# An antibody Fv against a bacterial cupin domain

A lone tryptophan marks one side of a patch of strands and loops on the target, the C-terminal cupin domain of a bacterial quercetin 2,3-dioxygenase-type protein. The binder was an antibody Fv. All structures and effects described here came from computation, and none was measured in an experiment.

Target sequence: MRLLGSRDGRDGSISIHQDVNLYTAVLQEGETVSHALADKRVAWLQVVRGAVHLNDQMLTAGDGAAIAQESQITLQGASNDSEVLLFNMAA

Starting Fv: VH: EVQLVESGGGVVQPGRSLRLSCAASGFDFSYASMHWVRQAPGKGLEWVAVIRGLTDRKYYADSVKGRFTISRDNSKSTLYLQMNNLRAEDTAVYYCARLPKYYAISKNGKSVQNDYWGQGTLVTVSS VL: QSVLTQPPSVSAAPGQKVTISCSGSSSNIGRLFVSWYQQLPGTAPKLLIYDNNNRASGIPDRFSGSKSGTSATLGITGLQTGDEADYYCGTWDVSLNGYVFGGGTKLTVL

Co-folded model of the target and the binder:
């Protein structure tokens, strides 16, 4: 996933004045992406368009998920040009 | 109709190995997270292991780490538990299960129930 | 010494109400959804409640679930002799990286 925003503006991301790292991905059908979730972090996944698999759940545009159960988040595109946002936040 | 059918249980001596199978039908097995749960005679439920759908990421209870291996064959819709270096405390009924999710999802619609349990297979580890 | 703590037994007369508690921590119930399971004698467990308070298919509305903070509660009203069973709570624990069950509660209907 690509970093869009962070508290310190690292890695070419936009500076956000909160403890949130904002990521994005665009996935083709069957394409996978992984994101590490450190201890004491939680994530919100937001599907912008298309569809993705998060474990055994298919999420479509407008759906979201709160994630705290995994040390690594893995998504698979369920349709072409599926777009997601991931908010990685303090717990 | 969803079915989960365990097999491969039996009586084995301590230190030996046993492989359990769970034949699954009635759902999309390749995307399902599949669990093994055991119950010693007269005792409560003890979670053993999970293999995640999609990624096949594996997690184990501390009591079985390094001795047990969970795996699956999606082409046969079959879940496996390889149990090595068996001990008397591994004596239990072993259930193949699909457990409900435990994380919050915001969907256009209701949460979906995807839980199922097999009837279990008995493993006895005895001299 | 279950990660999730349940009373070992509860009892009440037919027609009455009981509650069964499940006490956890911020690494499990405090962050994640709780399920409740019924195990009748000699049978596999069966789901009663998922997502803290949603009844599983075919479960009558006299069964209810709730969660507050790091604790969950199963409520059963209108007790019937057929409700005699063991009851377990369960969820994931992010510190252990594993699923956890409560120690179980034996319900007796007298």
């Amino acid at each position: 996933m690509r970093l869009l925003g962070s508290r310190d503006g690292r890695d070419g991301s936009i500076s956000i004045h909160q403890d949130v790292n904002l990521y994005t991905a665009v996935l083709q059908e069957g394409e996978t992406v992984s994101h590490a979730l450190a201890d004491k972090r939680v994530a919100w996944l937001q599907v912008v368009r298309g569809a993705v698999h998060l474990n055994d759940q298919m999420l479509t545009a407008g759906d979201g998920a709160a994630i705290a159960q995994e040390s690594q988040i893995t998504l698979q595109g369920a349709s072409n040009d599926s777009e997601v946002l991931l908010f990685n936040m303090a717990a | 109709e969803v079915q989960l059918v365990e097999s491969g249980g039996g009586v084995v001596q301590p230190g030996r190995s046993l492989r359990l199978s769970c034949a699954a039908s009635g759902f999309d097995f390749s995307y399902a997270s599949m669990h093994w749960v055991r119950q010693a005679p007269g005792k409560g439920l003890e979670w053993v292991a999970v293999i995640r759908g999609l990624t096949d990421r594996k997690y184990y209870a501390d009591s079985v780490k390094g001795r047990f291996t969970i795996s699956r064959d999606n082409s046969k819709s079959t879940l496996y538990l390889q149990m090595n270096n068996l001990r008397a405390e591994d004596t239990a009924v072993y259930y193949c299960a699909r457990l409900p999710k435990y994380y919050a999802i915001s969907k256009n619609g209701k949460s979906v129930q995807n839980d199922y349990w097999g009837q279990g297979t008995l493993v006895t580890v005895s001299s | 010494q279950s990660v999730l703590t349940q009373p070992p037994s509860v009892s009440a007369a037919p027609g009455q109400k009981v509650t069964i508690s499940c006490s956890g921590s911020s690494s499990n119930i405090g962050r994640l959804f709780v399920s409740w399971y019924q195990q009748l004698p000699g049978t596999a467990p069966k789901l009663l409640i998922y997502d803290n308070n949603n009844r599983a298919s075919g479960i009558p509305d006299r069964f209810s679930g709730s969660k507050s903070g790091t604790s969950a509660t199963l409520g059963i009203t209108g007790l019937q002799t057929g409700d005699e069973a063991d009851y377990y709570c369960g969820t994931w624990d992010v510190s252990l990286n594993g699923y956890v069950f409560g120690g179980g509660t034996k319900l007796t209907v007298l």

Residues are numbered sequentially along each chain. Binder residues are labelled VH or VL, and unlabelled ones belong to the target. Each mutant was made from, and compared with, the best design so far, called the working design.

## 1. VH tyrosine 102 to glycine

In CDR-H3, VH Tyr102 rested against Gln69. With glycine there, the modelled interface improved, and the replacement was kept.

The pose shifted, and the backbone of VH Gly102 hydrogen-bonded to Glu70 and the backbone of Ala68. VH Lys101 took over from VH Arg52 in a salt bridge with Glu70, while VH Tyr103 reached Leu54. Removing the ring probably let the main chain approach the target more closely.

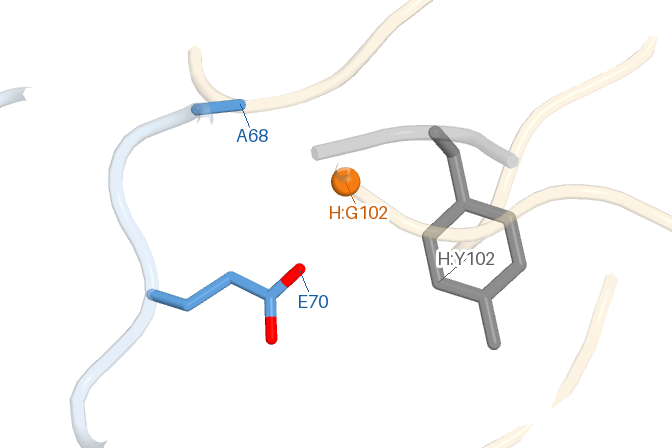
VH tyrosine 102 to glycine near Ala68 and Glu70, with the old binder overlaid on the new pose, the old side chain gray, the new residue orange and target residues blue. Only one of the repeated predictions is pictured each time, with dashes for its possible hydrogen bonds; some don't hold up in repeat predictions, and the text doesn't count them.

## 2. VH tyrosine 31 to histidine and alanine 104 to proline

VH Tyr31, in CDR-H1, touched His53 and hydrogen-bonded to Gln76 and the backbone of Asp56. VH Ala104 paired its backbone with that of Ala66. The double mutant ranked far worse.

No reliable pose emerged. Proline lacks an amide hydrogen and may have disrupted the strand pairing, although the replacements were not tested separately.

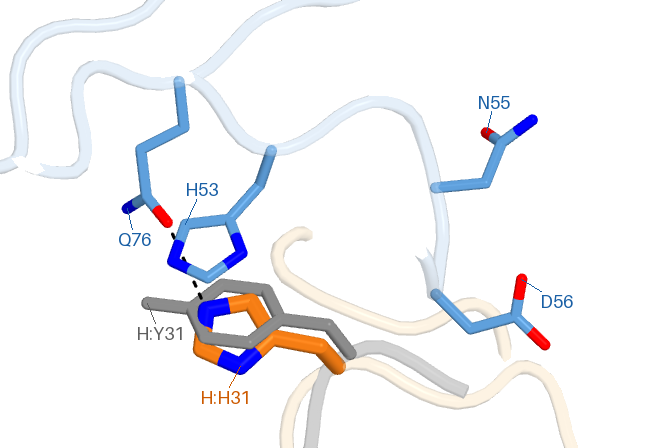
VH tyrosine 31 to histidine, with His53, Asn55, Asp56 and Gln76.

## 3. VH isoleucine 105 to glutamine

VH Ile105 lay against Gln57 and Leu59. Glutamine made a much poorer predicted binder.

The complex could not be modelled with confidence. A branched hydrocarbon, which favors extended strands, plausibly suited this partly nonpolar surface better than a polar amide.

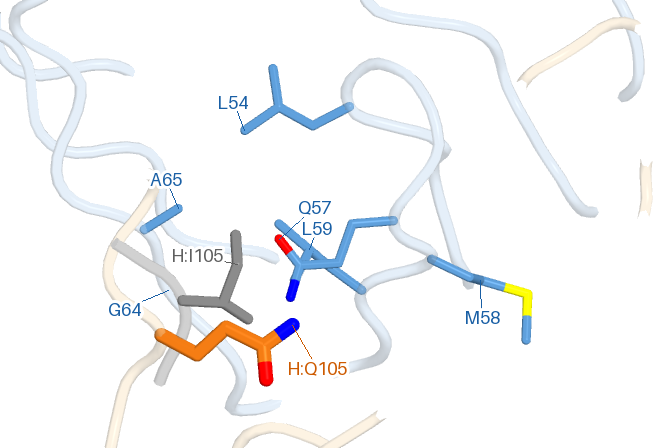
VH isoleucine 105 to glutamine, with surroundings including Gln57 and Leu59.

## 4. VL phenylalanine 33 to valine

VL Phe33, in CDR-L1, covered Ala66 and Ala68. The valine mutant came out behind in the prediction.

Valine kept no stable contact, apparently being too short to reach the alanines. VH Leu54 gained packing elsewhere, but VH Gly102 lost its hydrogen bond to Glu70.

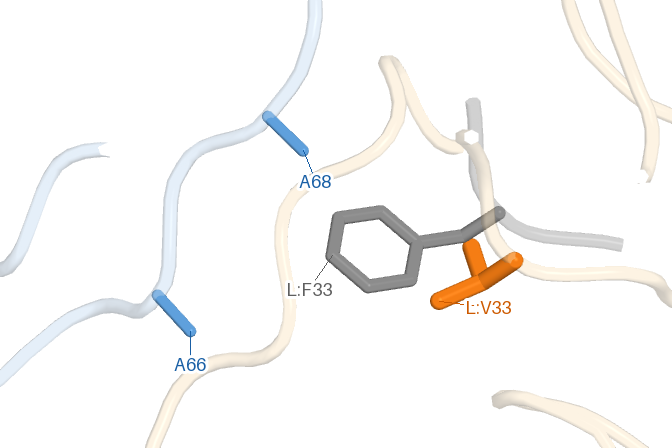
VL phenylalanine 33 to valine, beside Ala66 and Ala68.

## 5. VL phenylalanine 33 to asparagine

The same ring over Ala66 and Ala68 was next exchanged for an amide. The predicted effect was strongly negative.

The placement of the Fv became uncertain. Asparagine is both short and polar, and alanine methyl groups would offer it no hydrogen bonds.

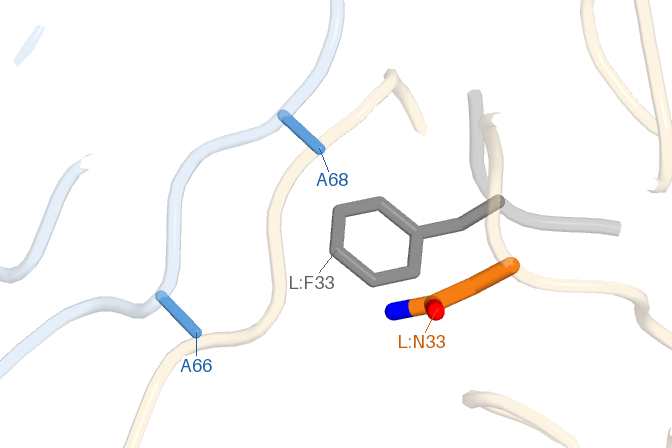
VL phenylalanine 33 to asparagine, beside Ala66 and Ala68.

## 6. VH aspartate 28 to glutamate

VH Asp28, in CDR-H1, only grazed His53. The mutant ranked about level with the working design and was not adopted.

Glutamate merely brushed Asp56 instead. At this peripheral position, a longer side chain of the same charge seemed to matter little.

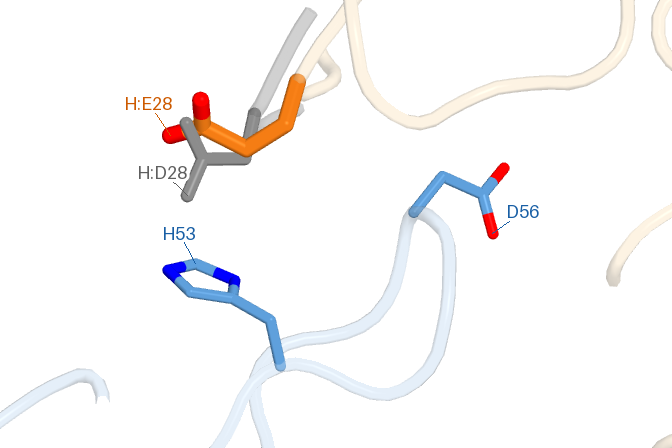
VH aspartate 28 to glutamate, near His53 and Asp56.

## 7. VH tyrosine 31 to histidine and serine 106 to phenylalanine

VH Tyr31 contacted His53, Asp56 and Gln76, while VH Ser106 made a backbone hydrogen bond with Gly64. This pair gave a better predicted binder and entered the working design.

VH His31 settled against His53, Asn55 and Asp56. VH Phe106 kept the backbone bond and added packing on Trp44. Aromatic contact with the indole is a plausible source of the gain, but neither replacement can be credited alone. That histidine was tolerated here also pointed to proline as the trouble in mutant 2.

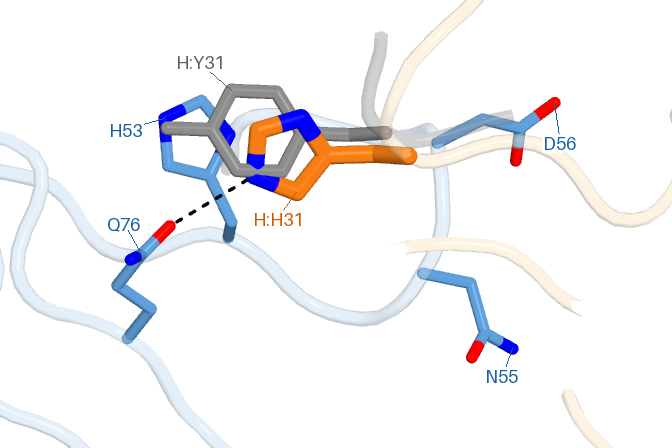
VH tyrosine 31 to histidine, with His53, Asn55, Asp56 and Gln76.

## 8. VH arginine 98 to aspartate and lysine 107 to histidine

VH Arg98 formed a salt bridge with Asp56. VH Lys107 formed another with Asp63 and hydrogen-bonded to the backbone of Met58. The mutant fell far behind in the prediction.

It had no dependable pose. Both acidic residues presumably lost their positive partners, and the new aspartate may have repelled Asp56.

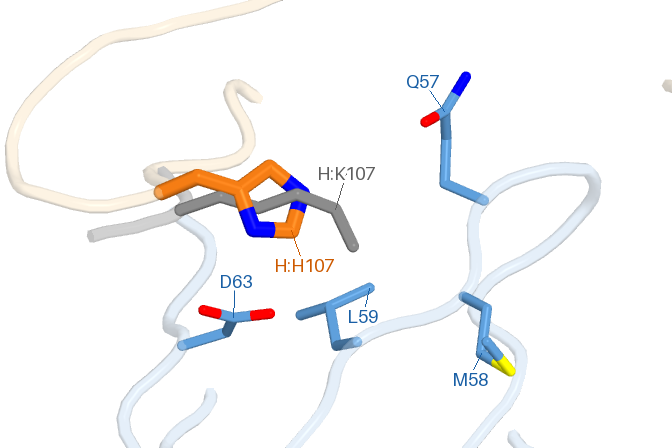
VH lysine 107 to histidine, with Gln57, Met58, Leu59 and Asp63.

## 9. VH arginine 98 to histidine and isoleucine 105 to histidine

VH Arg98 was paired with Asp56, and VH Ile105 leaned on Gln57. With both replaced, the modelled interface deteriorated sharply.

VH His98 scarcely reached Asp56. VH His105 touched Leu59 and hydrogen-bonded to Asp63, while VH Lys107 lost its bond to Met58. The new contacts apparently could not offset the missing salt bridge, the missing isoleucine, or both.

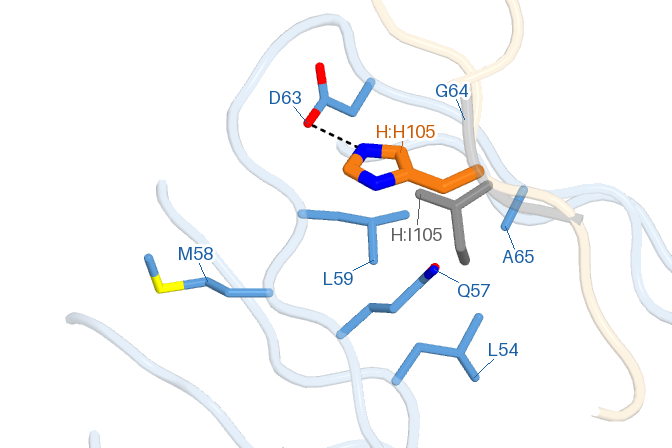
VH isoleucine 105 to histidine, with surroundings including Gln57, Leu59 and Asp63.

## 10. VL phenylalanine 33 to aspartate

VL Phe33 still lay over Ala66 and Ala68. With aspartate in its place, the design ranked far worse.

No convincing complex was predicted. Burying a charge against methyl groups is costly, and together with valine and asparagine, this result suggested a need for both reach and nonpolar character.

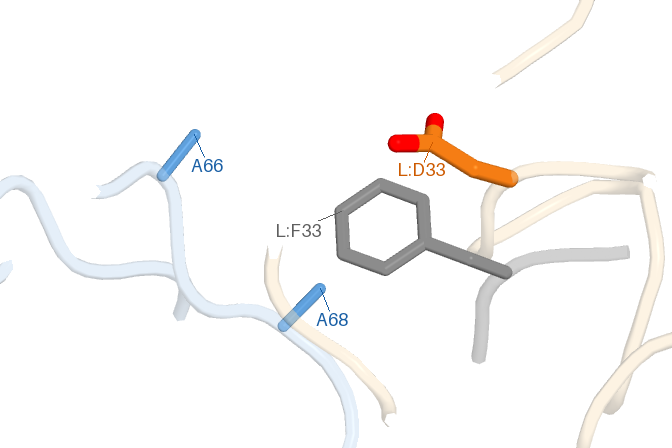
VL phenylalanine 33 to aspartate, beside Ala66 and Ala68.

## 11. VH phenylalanine 106 to lysine and VL tryptophan 92 to alanine

VH Phe106 met Trp44 and the backbone of Gly64, whereas VL Trp92, in CDR-L3, had no persistent target contact. The predicted effect was negative.

Lysine kept both interactions, and alanine made no steady contact. However, the salt bridge from VH Lys107 to Asp63 disappeared, as did the packing of VL Phe33 on Ala66. Lysine may have suited the indole less well, or the tryptophan may have supported neighboring loops.

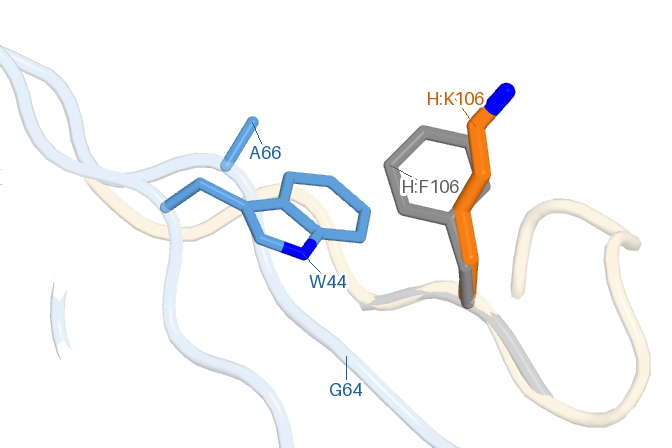
VH phenylalanine 106 to lysine, with Trp44, Gly64 and Ala66.

## 12. VH glycine 102 to aspartate and phenylalanine 106 to valine

VH Gly102 bonded to the backbone of Ala68, and VH Phe106 contacted Trp44 and Gly64. The mutant was a far poorer predicted binder.

Those contacts survived, and aspartate also touched Ser71, though VL Arg31 lost a salt bridge with Asp39. The contacts hardly explained so large a drop. An acid near Glu70 or reduced coverage of Trp44 may have contributed.

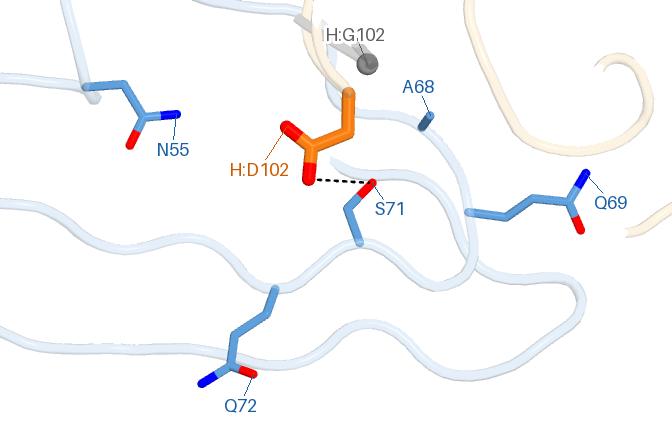
VH glycine 102 to aspartate, with surroundings including Ala68, Gln69 and Ser71.

## 13. VL arginine 31 to tyrosine and valine 94 to phenylalanine

VL Arg31, in CDR-L1, formed a salt bridge with Asp39, while VL Val94, in CDR-L3, had no lasting contact. The mutant came out behind in the prediction.

Both new rings lay against Gln69, and the tyrosine also touched Lys40. They may have crowded this loop, but the added packing did not itself explain the decline.

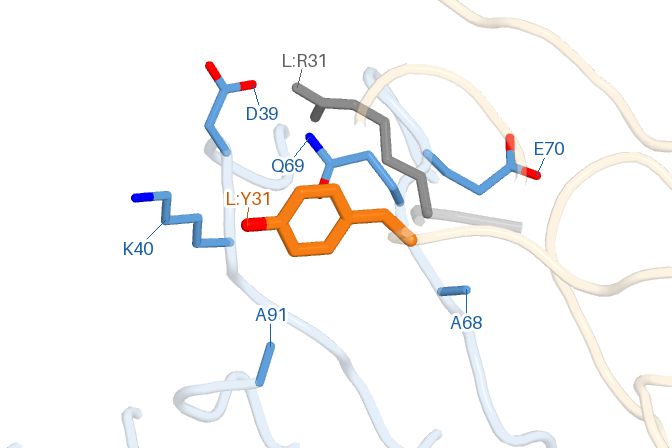
VL arginine 31 to tyrosine, with surroundings including Asp39, Lys40 and Gln69.

## 14. VH leucine 54 to valine

VH Leu54, in CDR-H2, made only glancing contact with Gln76. The predicted effect was neutral, and leucine stayed.

Valine had no consistent contact, suggesting that this position contributed little.

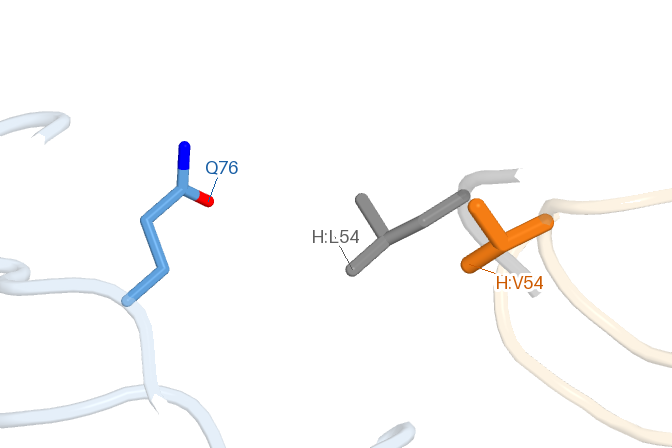
VH leucine 54 to valine, near Gln76.

## 15. VL arginine 31 to valine

VL Arg31, the salt-bridge partner of Asp39, was now replaced alone. The modelled interface improved greatly, and the mutant became the working design.

Valine nestled against Gln69. VH Arg52 regained its salt bridge with Glu70, VH Lys101 hydrogen-bonded to the backbone of Gln69, and VH Asp28 touched Asp56. VH Lys107 lost its salt bridge with Asp63, and VL Phe33 no longer touched Ala68. A compact side chain probably let the Fv seat better around Gln69, which the bulkier rings of mutant 13 may have prevented.

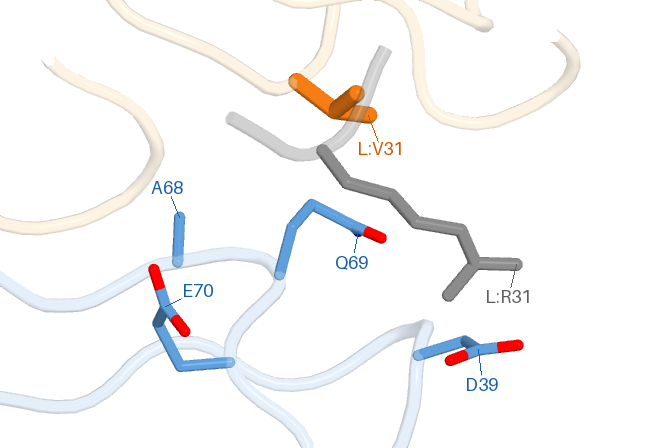
VL arginine 31 to valine, with Asp39, Ala68, Gln69 and Glu70.

## The resulting design

Mutant 15 was the best overall, ranking far better than the start, with a confidently predicted interface. It carried VH His31, VH Gly102, VH Phe106 and VL Val31.

Final Fv: VH: EVQLVESGGGVVQPGRSLRLSCAASGFDFSHASMHWVRQAPGKGLEWVAVIRGLTDRKYYADSVKGRFTISRDNSKSTLYLQMNNLRAEDTAVYYCARLPKGYAIFKNGKSVQNDYWGQGTLVTVSS VL: QSVLTQPPSVSAAPGQKVTISCSGSSSNIGVLFVSWYQQLPGTAPKLLIYDNNNRASGIPDRFSGSKSGTSATLGITGLQTGDEADYYCGTWDVSLNGYVFGGGTKLTVL

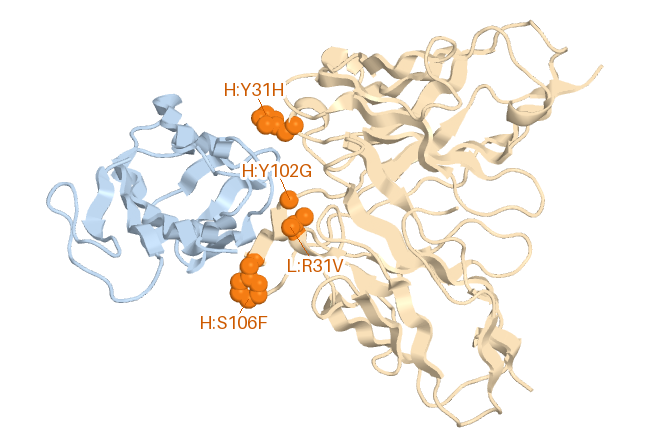
The whole final complex, with the target pale blue, the binder pale orange and side chains differing from the start as orange spheres.

## What the predictions favor

The predictions favored a CDR-H3 that runs along the target's edge strand, with VH Gly102, VH Ala104 and VH Phe106 pairing backbones with Ala68, Ala66 and Gly64. They preferred glycine at VH 102, isoleucine at VH 105 and phenylalanine at VL 33 over Ala66. An aromatic ring at VH 106 against Trp44 was also favored, though only tested alongside other replacements.

Positive side chains suited the site's acids, with VH Arg98 at Asp56, VH Arg52 at Glu70 and VH Lys107 near Asp63. The salt bridge to Asp39 was dispensable, since compact valine at VL 31, against Gln69, ranked far better. VH 28 and VH 54 tolerated conservative changes.

The models argued against short or polar residues at VL 33 and polar ones at VH 105. On the weaker evidence of double mutants, they also discouraged proline at VH 104, acids at VH 98 or VH 102, and crowding Gln69 with rings.